The target is a PIN domain-containing protein from Pseudomonadota: MNEGPRLIVLDTNVVLDILHFDEALTRPLRTALETGILHGAVSEATFGEWTRVLTYPVFRLSPAHQAERSATYRAWCDFFTPPAVTGVARCRDRDDQKFLDLAAGLSIPLVSKDRAVLKLRRRRHPQPLIFSPLDACAWLAGGS

The starting antibody Fv, with VH and VL each numbered sequentially: VH: EVKLQESGPSLVKPSQTLSLTCSVTGDSILSHYWSWIRQFPGNRLEYMGFVDLEGKAEYNPSLKSRISITRDTSKNQYYLDLNSVTTEDTAVYYCANDELDYWGQGTTVTVSS VL: DIELTQSPATLSVTPGNSVSISCRASQSLEDGDGENTLFWYQQKSHESPRLLIKYASEPLSGIPSRFSGSGSGTDFTLSINSVETEDLAVYFCQQDLTDIYTFGGGTKLEIK

A model of the two together, with the target as the first chain:
């Protein structure tokens, strides 16, 4: 029996596409998060990045809007202390490593647009399953 | 199976713009980063640049002022424009995926008066 | 900007003998995992390049076992044991540590 929501790690740029930019490509993911079929998995470090990014001047968000966006994403997520894991692929972009570690530790997919993260698919070493946003939508639609 | 095919003119005059098309079948161009590479007479390979999942491109600095890589997602194609060509731009032009494990057959472009 | 220097530029070999092709990088190609981001390609006449070896030492599936890669940091070697006539090609190294990839100048393998 499949009980409870499917779990996925979203890098911050994917969360921006879903929540801030409302991009058409990621709307299947947004709908799944809103209905509770899909939950985001976050750690203190990955959720902390989300809240920090909301403060960037380019987004021009008031503190009230920052809190609203933060609360919306928090409502879609389950919090984890990342499990200890070995053999996780290391990314040249150190800002992305916390997402890889979380996904690998939970044995769930990571969704990313980052070139360095997506290239890790070519490695032989154990790593989390890594999706582009389009691939994540296909994975969600396939129910597997 | 992913397949890539270059198309465009084989002869371009100096100072004109070289325009090439890469047609991709077997996968969506929205799922990957895509590259242009060229090969000069004498075998030297030069990576020209790539286009990302959102249609943003990055270019080899040696070409930055002359090159544009764009795409049309409805046709599943991406493009190379190289402005102000000289005879030194004579080469075989390849499209490829970001990992460089799928390459087109290449198209020879000669820049000559 | 990472330069890759291949040597020799040309090799001539009798079938059955073994050869080695060198690629030297102007800086270390190790990424954050310690993986060597160096790749080897074979290009036969009138064909596009074909990836042989990824991450310095990992052959692609279907590549003949006589091809192997070794090295780390700045110094890398492609080895072909017991060369066959079908191995006539130009061989290239390529790095993918930087966003704009670079290639070695190529090594032409000629068969006697």
């Amino acid at each position: 029996m499949n009980e409870g929501p499917r779990l996925i790690v979203l890098d911050t740029n994917v969360v921006l596409d879903i929540l801030h930019f409302d991009e058409a490509l990621t709307r299947p993911l947004r709908t799944a998060l809103e209905t509770g079929i899909l939950h985001g998995a976050v750690s203190e470090a990955t959720f902390g990045e989300w809240t920090r990014v909301l403060t960037y001047p380019v987004f021009r968000l008031s503190p009230a809007h920052q809190a609203e966006r933060s609360a919306t994403y928090r409502a879609w997520c389950d919090f984890f202390t990342p499990p200890a894991v070995t053999g996780v692929a290391r990314c040249r972009d150190r800002d992305d490593q916390k997402f890889l570690d979380l996904a690998a530790g939970l044995s769930i997919p990571l969704v990313s647009k980052d070139r360095a993260v997506l290239k890790l698919r070519r490695r032989r070493h154990p790593q989390p399953l890594i999706f582009s946003p389009l691939d994540a939508c296909a994975w969600l639609a396939g129910g597997s | 199976e992913v397949k890539l095919q270059e198309s465009g003119p084989s002869l371009v005059k100096p100072s004109q713009t070289l325009s090439l098309t890469c047609s991709v079948t077997g996968d969506s161009i929205l799922s990957h980063y895509w590259s242009w590479i060229r090969q000069f007479p004498g075998n030297r390979l030069e990576y020209m640049g790539f286009v990302d999942l959102e249609g943003k491109a990055e270019y080899n600095p040696s070409l930055k002022s002359r090159i544009s890589i764009t795409r049309d997602t409805s046709k599943n194609q991406y493009y190379l424009d190289l402005n102000s060509v000289t005879t030194e731009d004579t080469a075989v032009y390849y499209c490829a995926n970001d990992e460089l494990d799928y390459w087109g057959q290449g198209t020879t472009v000669t820049v000559s008066s | 900007d990472i330069e890759l220097t291949q040597s020799p530029a040309t090799l001539s070999v009798t079938p059955g003998n073994s050869v080695s092709i060198s690629c030297r990088a102007s800086q270390s190609l190790e990424d954050g995992d310690g993986e060597n981001t160096l790749f080897w390609y074979q290009q036969k006449s009138h064909e596009s390049p074909r990836l042989l070896i990824k991450y310095a030492s990992e052959p692609l599936s279907g590549i003949p076992s006589r091809f192997s890669g070794s090295g780390s940091g700045t110094d890398f070697t492609l080895s072909i044991n017991s060369v066959e006539t079908e191995d006539l090609a130009v061989y290239f190294c390529q790095q993918d540590l930087t966003d704009i990839y670079t290639f070695g100048g190529g090594t032409k393998l000629e068969i006697k």

All structures here are computed, so read every effect on binding as a prediction rather than a measurement.

With VH S28I/Y33D and VL L97E, is the antibody predicted to become less sticky toward the target?

Result: Yes, less sticky, so the starting design remains the current lead. VH Y33, in CDR-H1, rests against target R115 and L118 and hydrogen-bonds to the backbone of K113 and R115. Aspartate gains a salt bridge to R115 but loses those bonds and the L118 contact. VH I28 settles against target L134, and VL E97 keeps a backbone bond to target R92. Losing the ring may be the cost, though three simultaneous replacements leave that open.

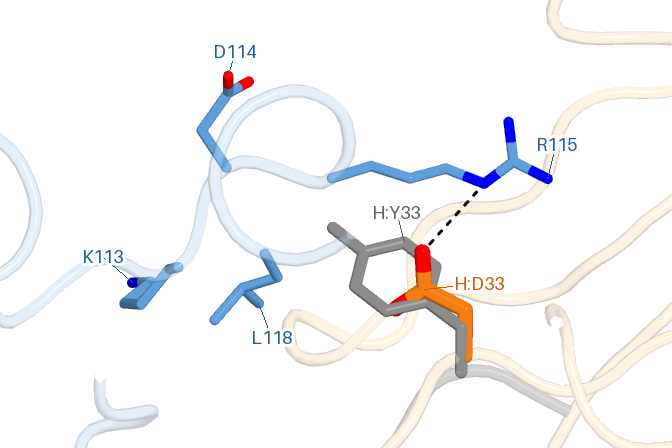
VH Y33D beside target K113, R115 and L118, with the old side chain gray, the new one orange and target residues blue. Throughout, dashed lines are the polar contacts of just the one model drawn; the description keeps to bonds found in a majority of the models.

True or false: the VL F39D mutant and the current lead are expected to bind about equally?

Result: True, and the lead stays. VL F39, in CDR-L1, lies against target R122, whereas aspartate finds no lasting partner. The ring appears dispensable, and a negative charge seems to add little unless it reaches a positive one.

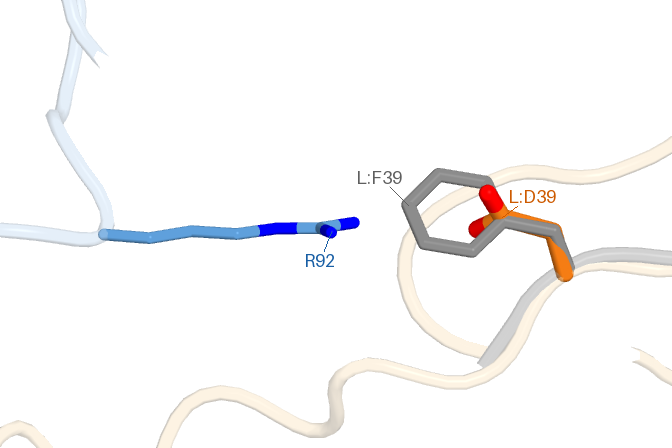
VL F39D near target R92, with the old binder overlaid on the new pose.

Would VH E54D leave predicted binding unaffected?

Result: No, it rises, and this mutant becomes the current lead. Both acids at this CDR-H2 position form a salt bridge with target K113 while sitting near the like charge of target D17. Aspartate actually gives up some packing against K113, so the contacts do not explain the gain. Perhaps the shorter side chain holds the bridge with less loss of flexibility.

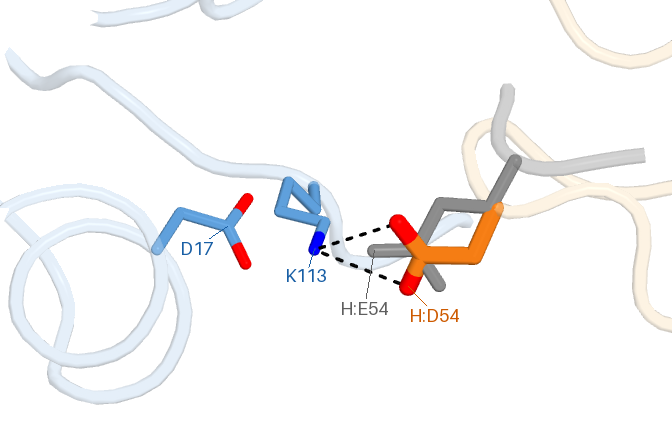
VH E54D with target D17 and K113.

Is the VL G32L mutant expected to keep, gain or lose binding?

Result: It is likely to gain, and it takes over as lead, with VH E54D retained. Glycine at this CDR-L1 position only grazes target R90, while leucine lies against it. Arginine has a hydrocarbon stem beneath its charged tip, and covering that stem plausibly accounts for the benefit.

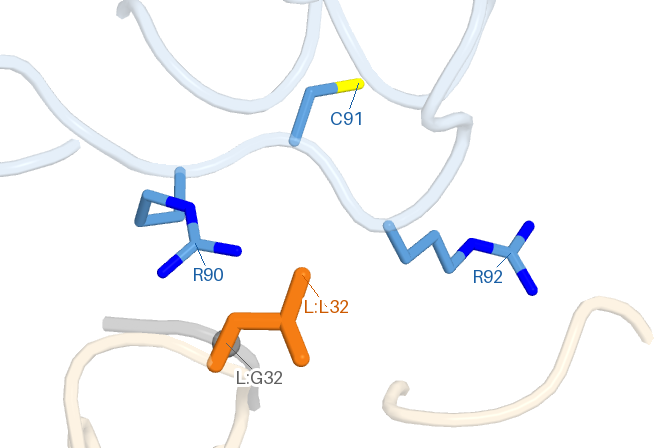
VL G32L with target R90, C91 and R92.

Could VH E99W with VL Y55E/D99E weaken the modeled interaction?

Result: Yes, it likely does, and the mutant is set aside. In CDR-H3, tryptophan extends the contact with target R122 to R121. However, VL E55 trades tyrosine's packing on target R122 and R123 for a salt bridge to R122, and VL E99 loses aspartate's bridges to target R92 and R115. No single replacement can be blamed.

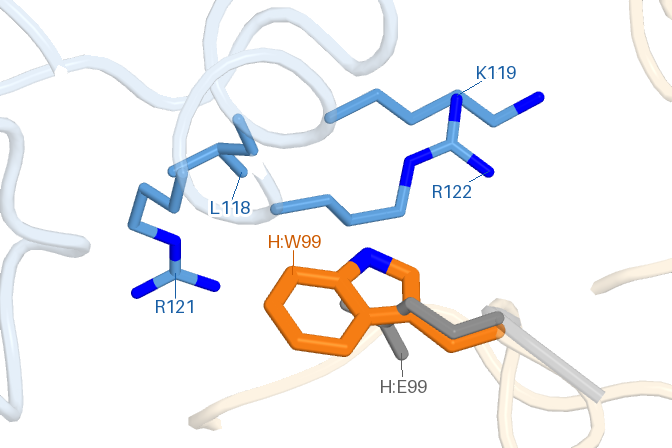
VH E99W with target L118, K119, R121 and R122.

Does VH S31P with VL D33E/D96E impair predicted binding?

Result: Yes, and the lead is unchanged. VH P31 makes closer contact with target L134 than serine does, and VL E33 preserves the contacts with target A89, R90 and R123. VL D96, in CDR-L3, bridges both target K119 and R122, but glutamate keeps only R122. That lost bridge is one possible cause, as is proline's constraint on the loop.

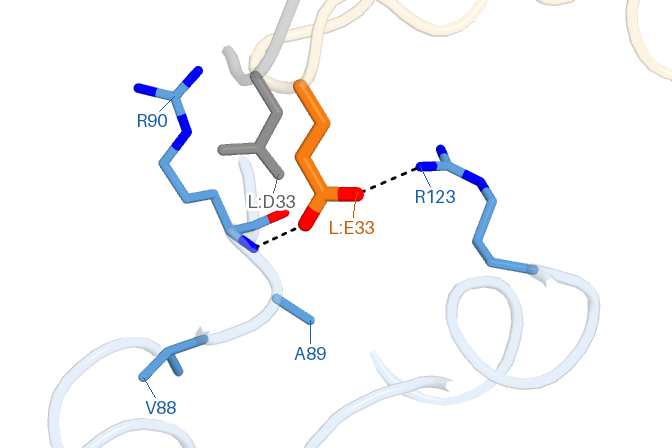
VL D33E with target A89, R90 and R123.

Should we expect VH F50Y to make the antibody less sticky?

Result: No, it is predicted to be equally sticky, so phenylalanine stays. Either ring in this CDR-H2 position lies against target R115, and the added hydroxyl finds no target partner.

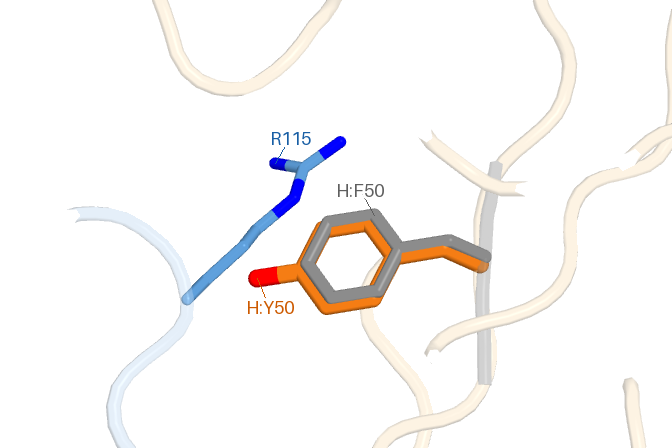
VH F50Y with target R115.

True or false: the mutant carrying VH E99L and VL L97D/Y101F is predicted to bind about as well as the current lead?

Result: False. It is expected to bind worse and is dropped. VH L99 keeps contact with target R122 and adds a backbone bond, while VL D97 gains a salt bridge to target R92. VL F101 still lies against target R115 and K119, but cannot make tyrosine's hydrogen bonds to them. The bridge from VH D98 to R115 also disappears. These losses may outweigh the gains.

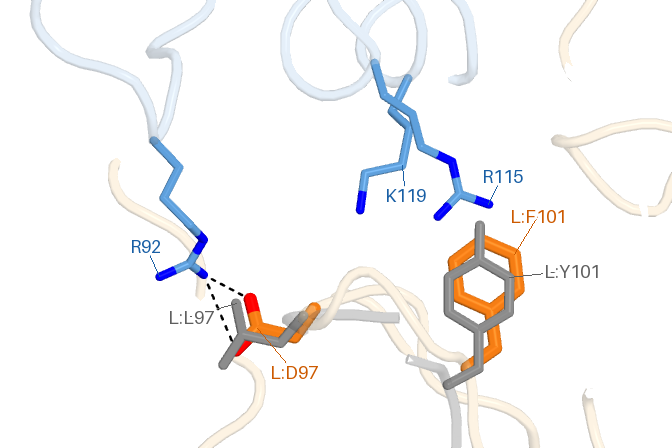
VL Y101F and L97D with target R92, R115 and K119.

Is it true that VH Y33N/D54G with VL E35V leaves modeled binding unaffected?

Result: No, it drops, and the lead holds. VH N33 still touches target R115 but loses L118 and the bonds to the target backbone. VH G54 gives up the bridge to target K113, while VL V35 touches target R123 as glutamate does. The two VH replacements are the more obvious suspects, though neither is isolated.

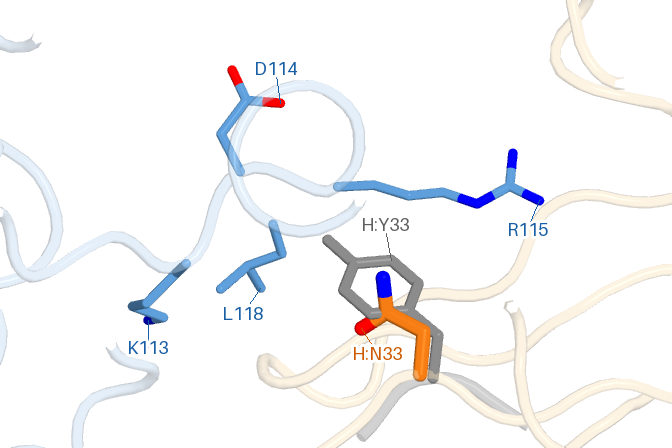
VH Y33N with target K113, R115 and L118.

Is the VH Y33W mutant likely to keep, gain or lose binding?

Result: It is predicted to lose binding, so tyrosine stays. Tryptophan retains contact with target R115 but not tyrosine's L118 contact or hydrogen bonds. Being aromatic is apparently not enough, and the larger double ring may fit poorly.

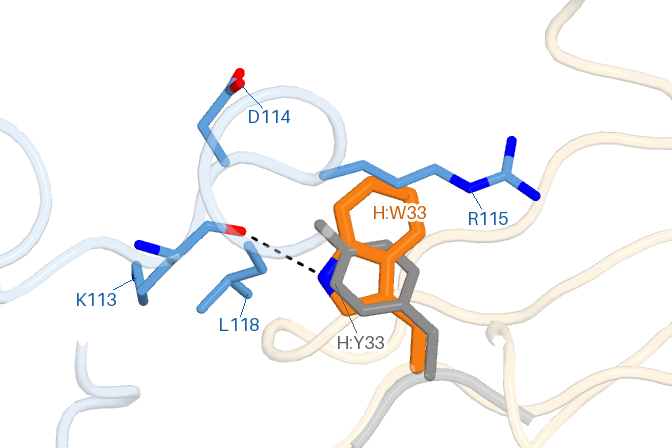
VH Y33W with target K113, R115 and L118.

Could VL D99Q weaken the predicted interaction?

Result: Unlikely. It should stay similar, and the lead is kept. Glutamine at this CDR-L3 position loses the bridges to target R92 and R115 but retains the backbone bond to R115. Meanwhile, VH D101 replaces VL D96 as a salt-bridge partner of target R122. The charge at VL 99 seems optional.

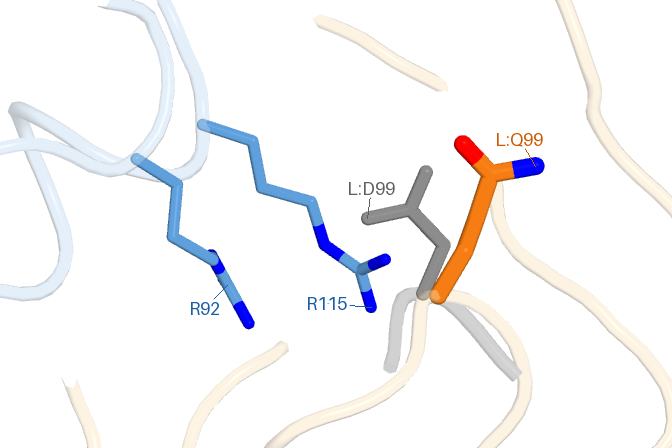
VL D99Q with target R92 and R115.

Does VH D98Q impair binding in the model?

Result: Yes, severely, and it is not carried forward. VH D98, in CDR-H3, forms a salt bridge with target R115, which glutamine only brushes. The damage spreads: VH Y47 loses its hydrogen bond to R115, and VL Y101 loses its packing on R115 and its bond to target K119. This aspartate probably holds R115 in place for its neighbors.

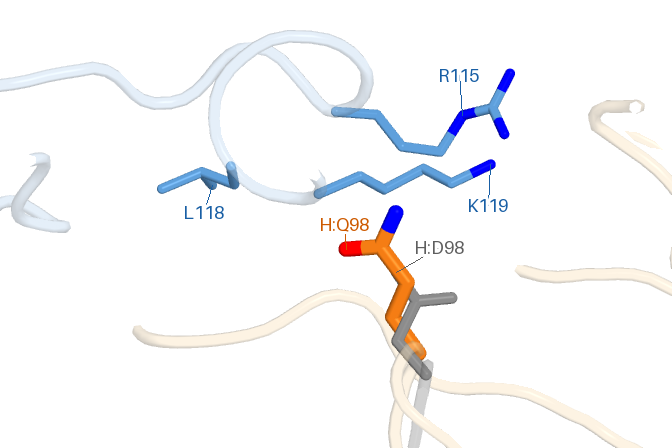
VH D98Q with target R115, L118 and K119.

With VH S31F/D54E and VL Y101D, is the antibody expected to become less sticky?

Result: Yes, far less in the model, so the lead stands. VH F31 gains contacts with target L25, K113 and P133, and VH E54 keeps the K113 bridge but reverses an earlier improvement. VL D101 abandons tyrosine's packing and hydrogen bonds with target R115 and K119. That looks like the largest loss, although the effects cannot be separated.

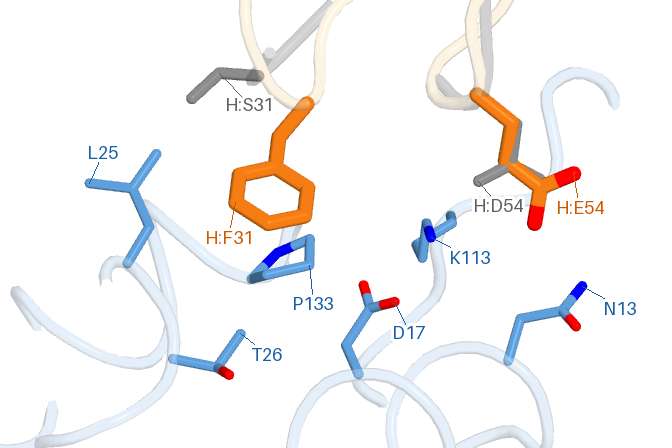
VH S31F/D54E with target D17, L25, K113 and P133, with the old binder overlaid on the new pose.

True or false: VH Y33D alone gives about the same predicted binding as the current lead?

Result: False. It is predicted to bind worse and is discarded. Aspartate again swaps tyrosine's contacts for a bridge to target R115, and VL Y101 loses its hold on target K119. With the replacement now isolated, the inference is firmer: an extra charge does not make up for the ring.

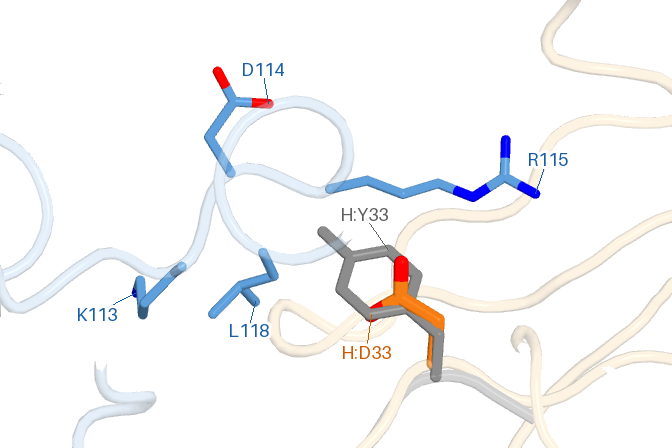
VH Y33D with target K113, R115 and L118.

Would VH Y33F/E99D with VL E35V leave predicted binding unaffected?

Result: No, it rises, making this mutant the new lead. VH D99 keeps glutamate's packing on target R122 and adds a salt bridge and a backbone bond, while VL V35 maintains contact with target R123. VH F33 stays against target R115 without tyrosine's hydrogen bonds or L118 contact, so those seem nonessential, and a six-membered ring may be what matters. The new R122 bridge is a plausible source of the gain, but credit belongs to the trio.

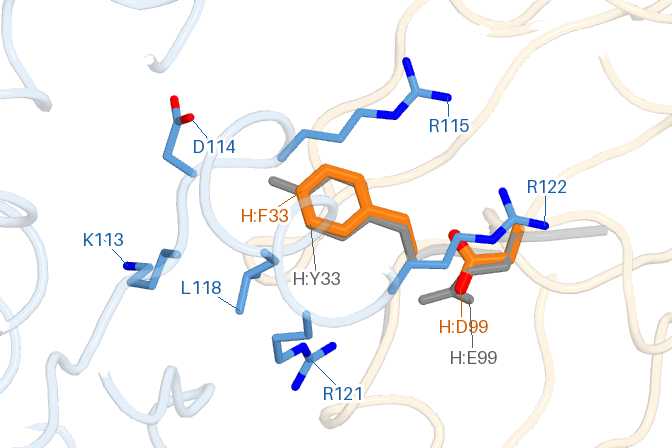
VH Y33F/E99D with target K113, R115, L118 and R122.

The best design overall carries VH Y33F/E54D/E99D and VL G32L/E35V. Its modeled interface is confident, and it is predicted to bind far better than the start: VH: EVKLQESGPSLVKPSQTLSLTCSVTGDSILSHFWSWIRQFPGNRLEYMGFVDLDGKAEYNPSLKSRISITRDTSKNQYYLDLNSVTTEDTAVYYCANDDLDYWGQGTTVTVSS VL: DIELTQSPATLSVTPGNSVSISCRASQSLEDLDGVNTLFWYQQKSHESPRLLIKYASEPLSGIPSRFSGSGSGTDFTLSINSVETEDLAVYFCQQDLTDIYTFGGGTKLEIK

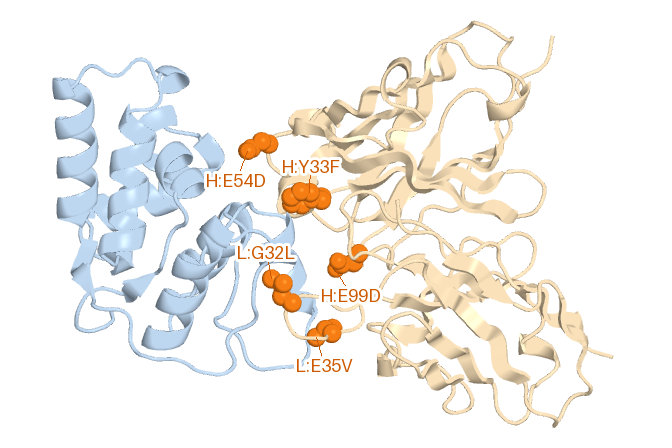
The final complex, with the target pale blue, the binder pale orange and side chains that differ from the start as orange spheres.

For this positively charged target surface, the predictions favor well-placed aspartates with rings and aliphatic side chains alongside. Target R115 is the center: keep VH D98 paired with it, surrounded by phenylalanine or tyrosine at VH 33 and 50 and, on less direct evidence, tyrosine at VL 101. Aspartate beats glutamate at VH 54, facing target K113, and leucine beats glycine at VL 32, against target R90. The best design also meets target K119, R122 and R123 with aspartates at VH 99 and VL 31, 33 and 96, supported by VL Y55.

VL 39 and 99 appear more forgiving. The predictions argue against neutralizing VH D98, putting aspartate or tryptophan at VH 33, or assuming that any added acid will help: every mutant that swaps an interface tyrosine for an acid fares worse.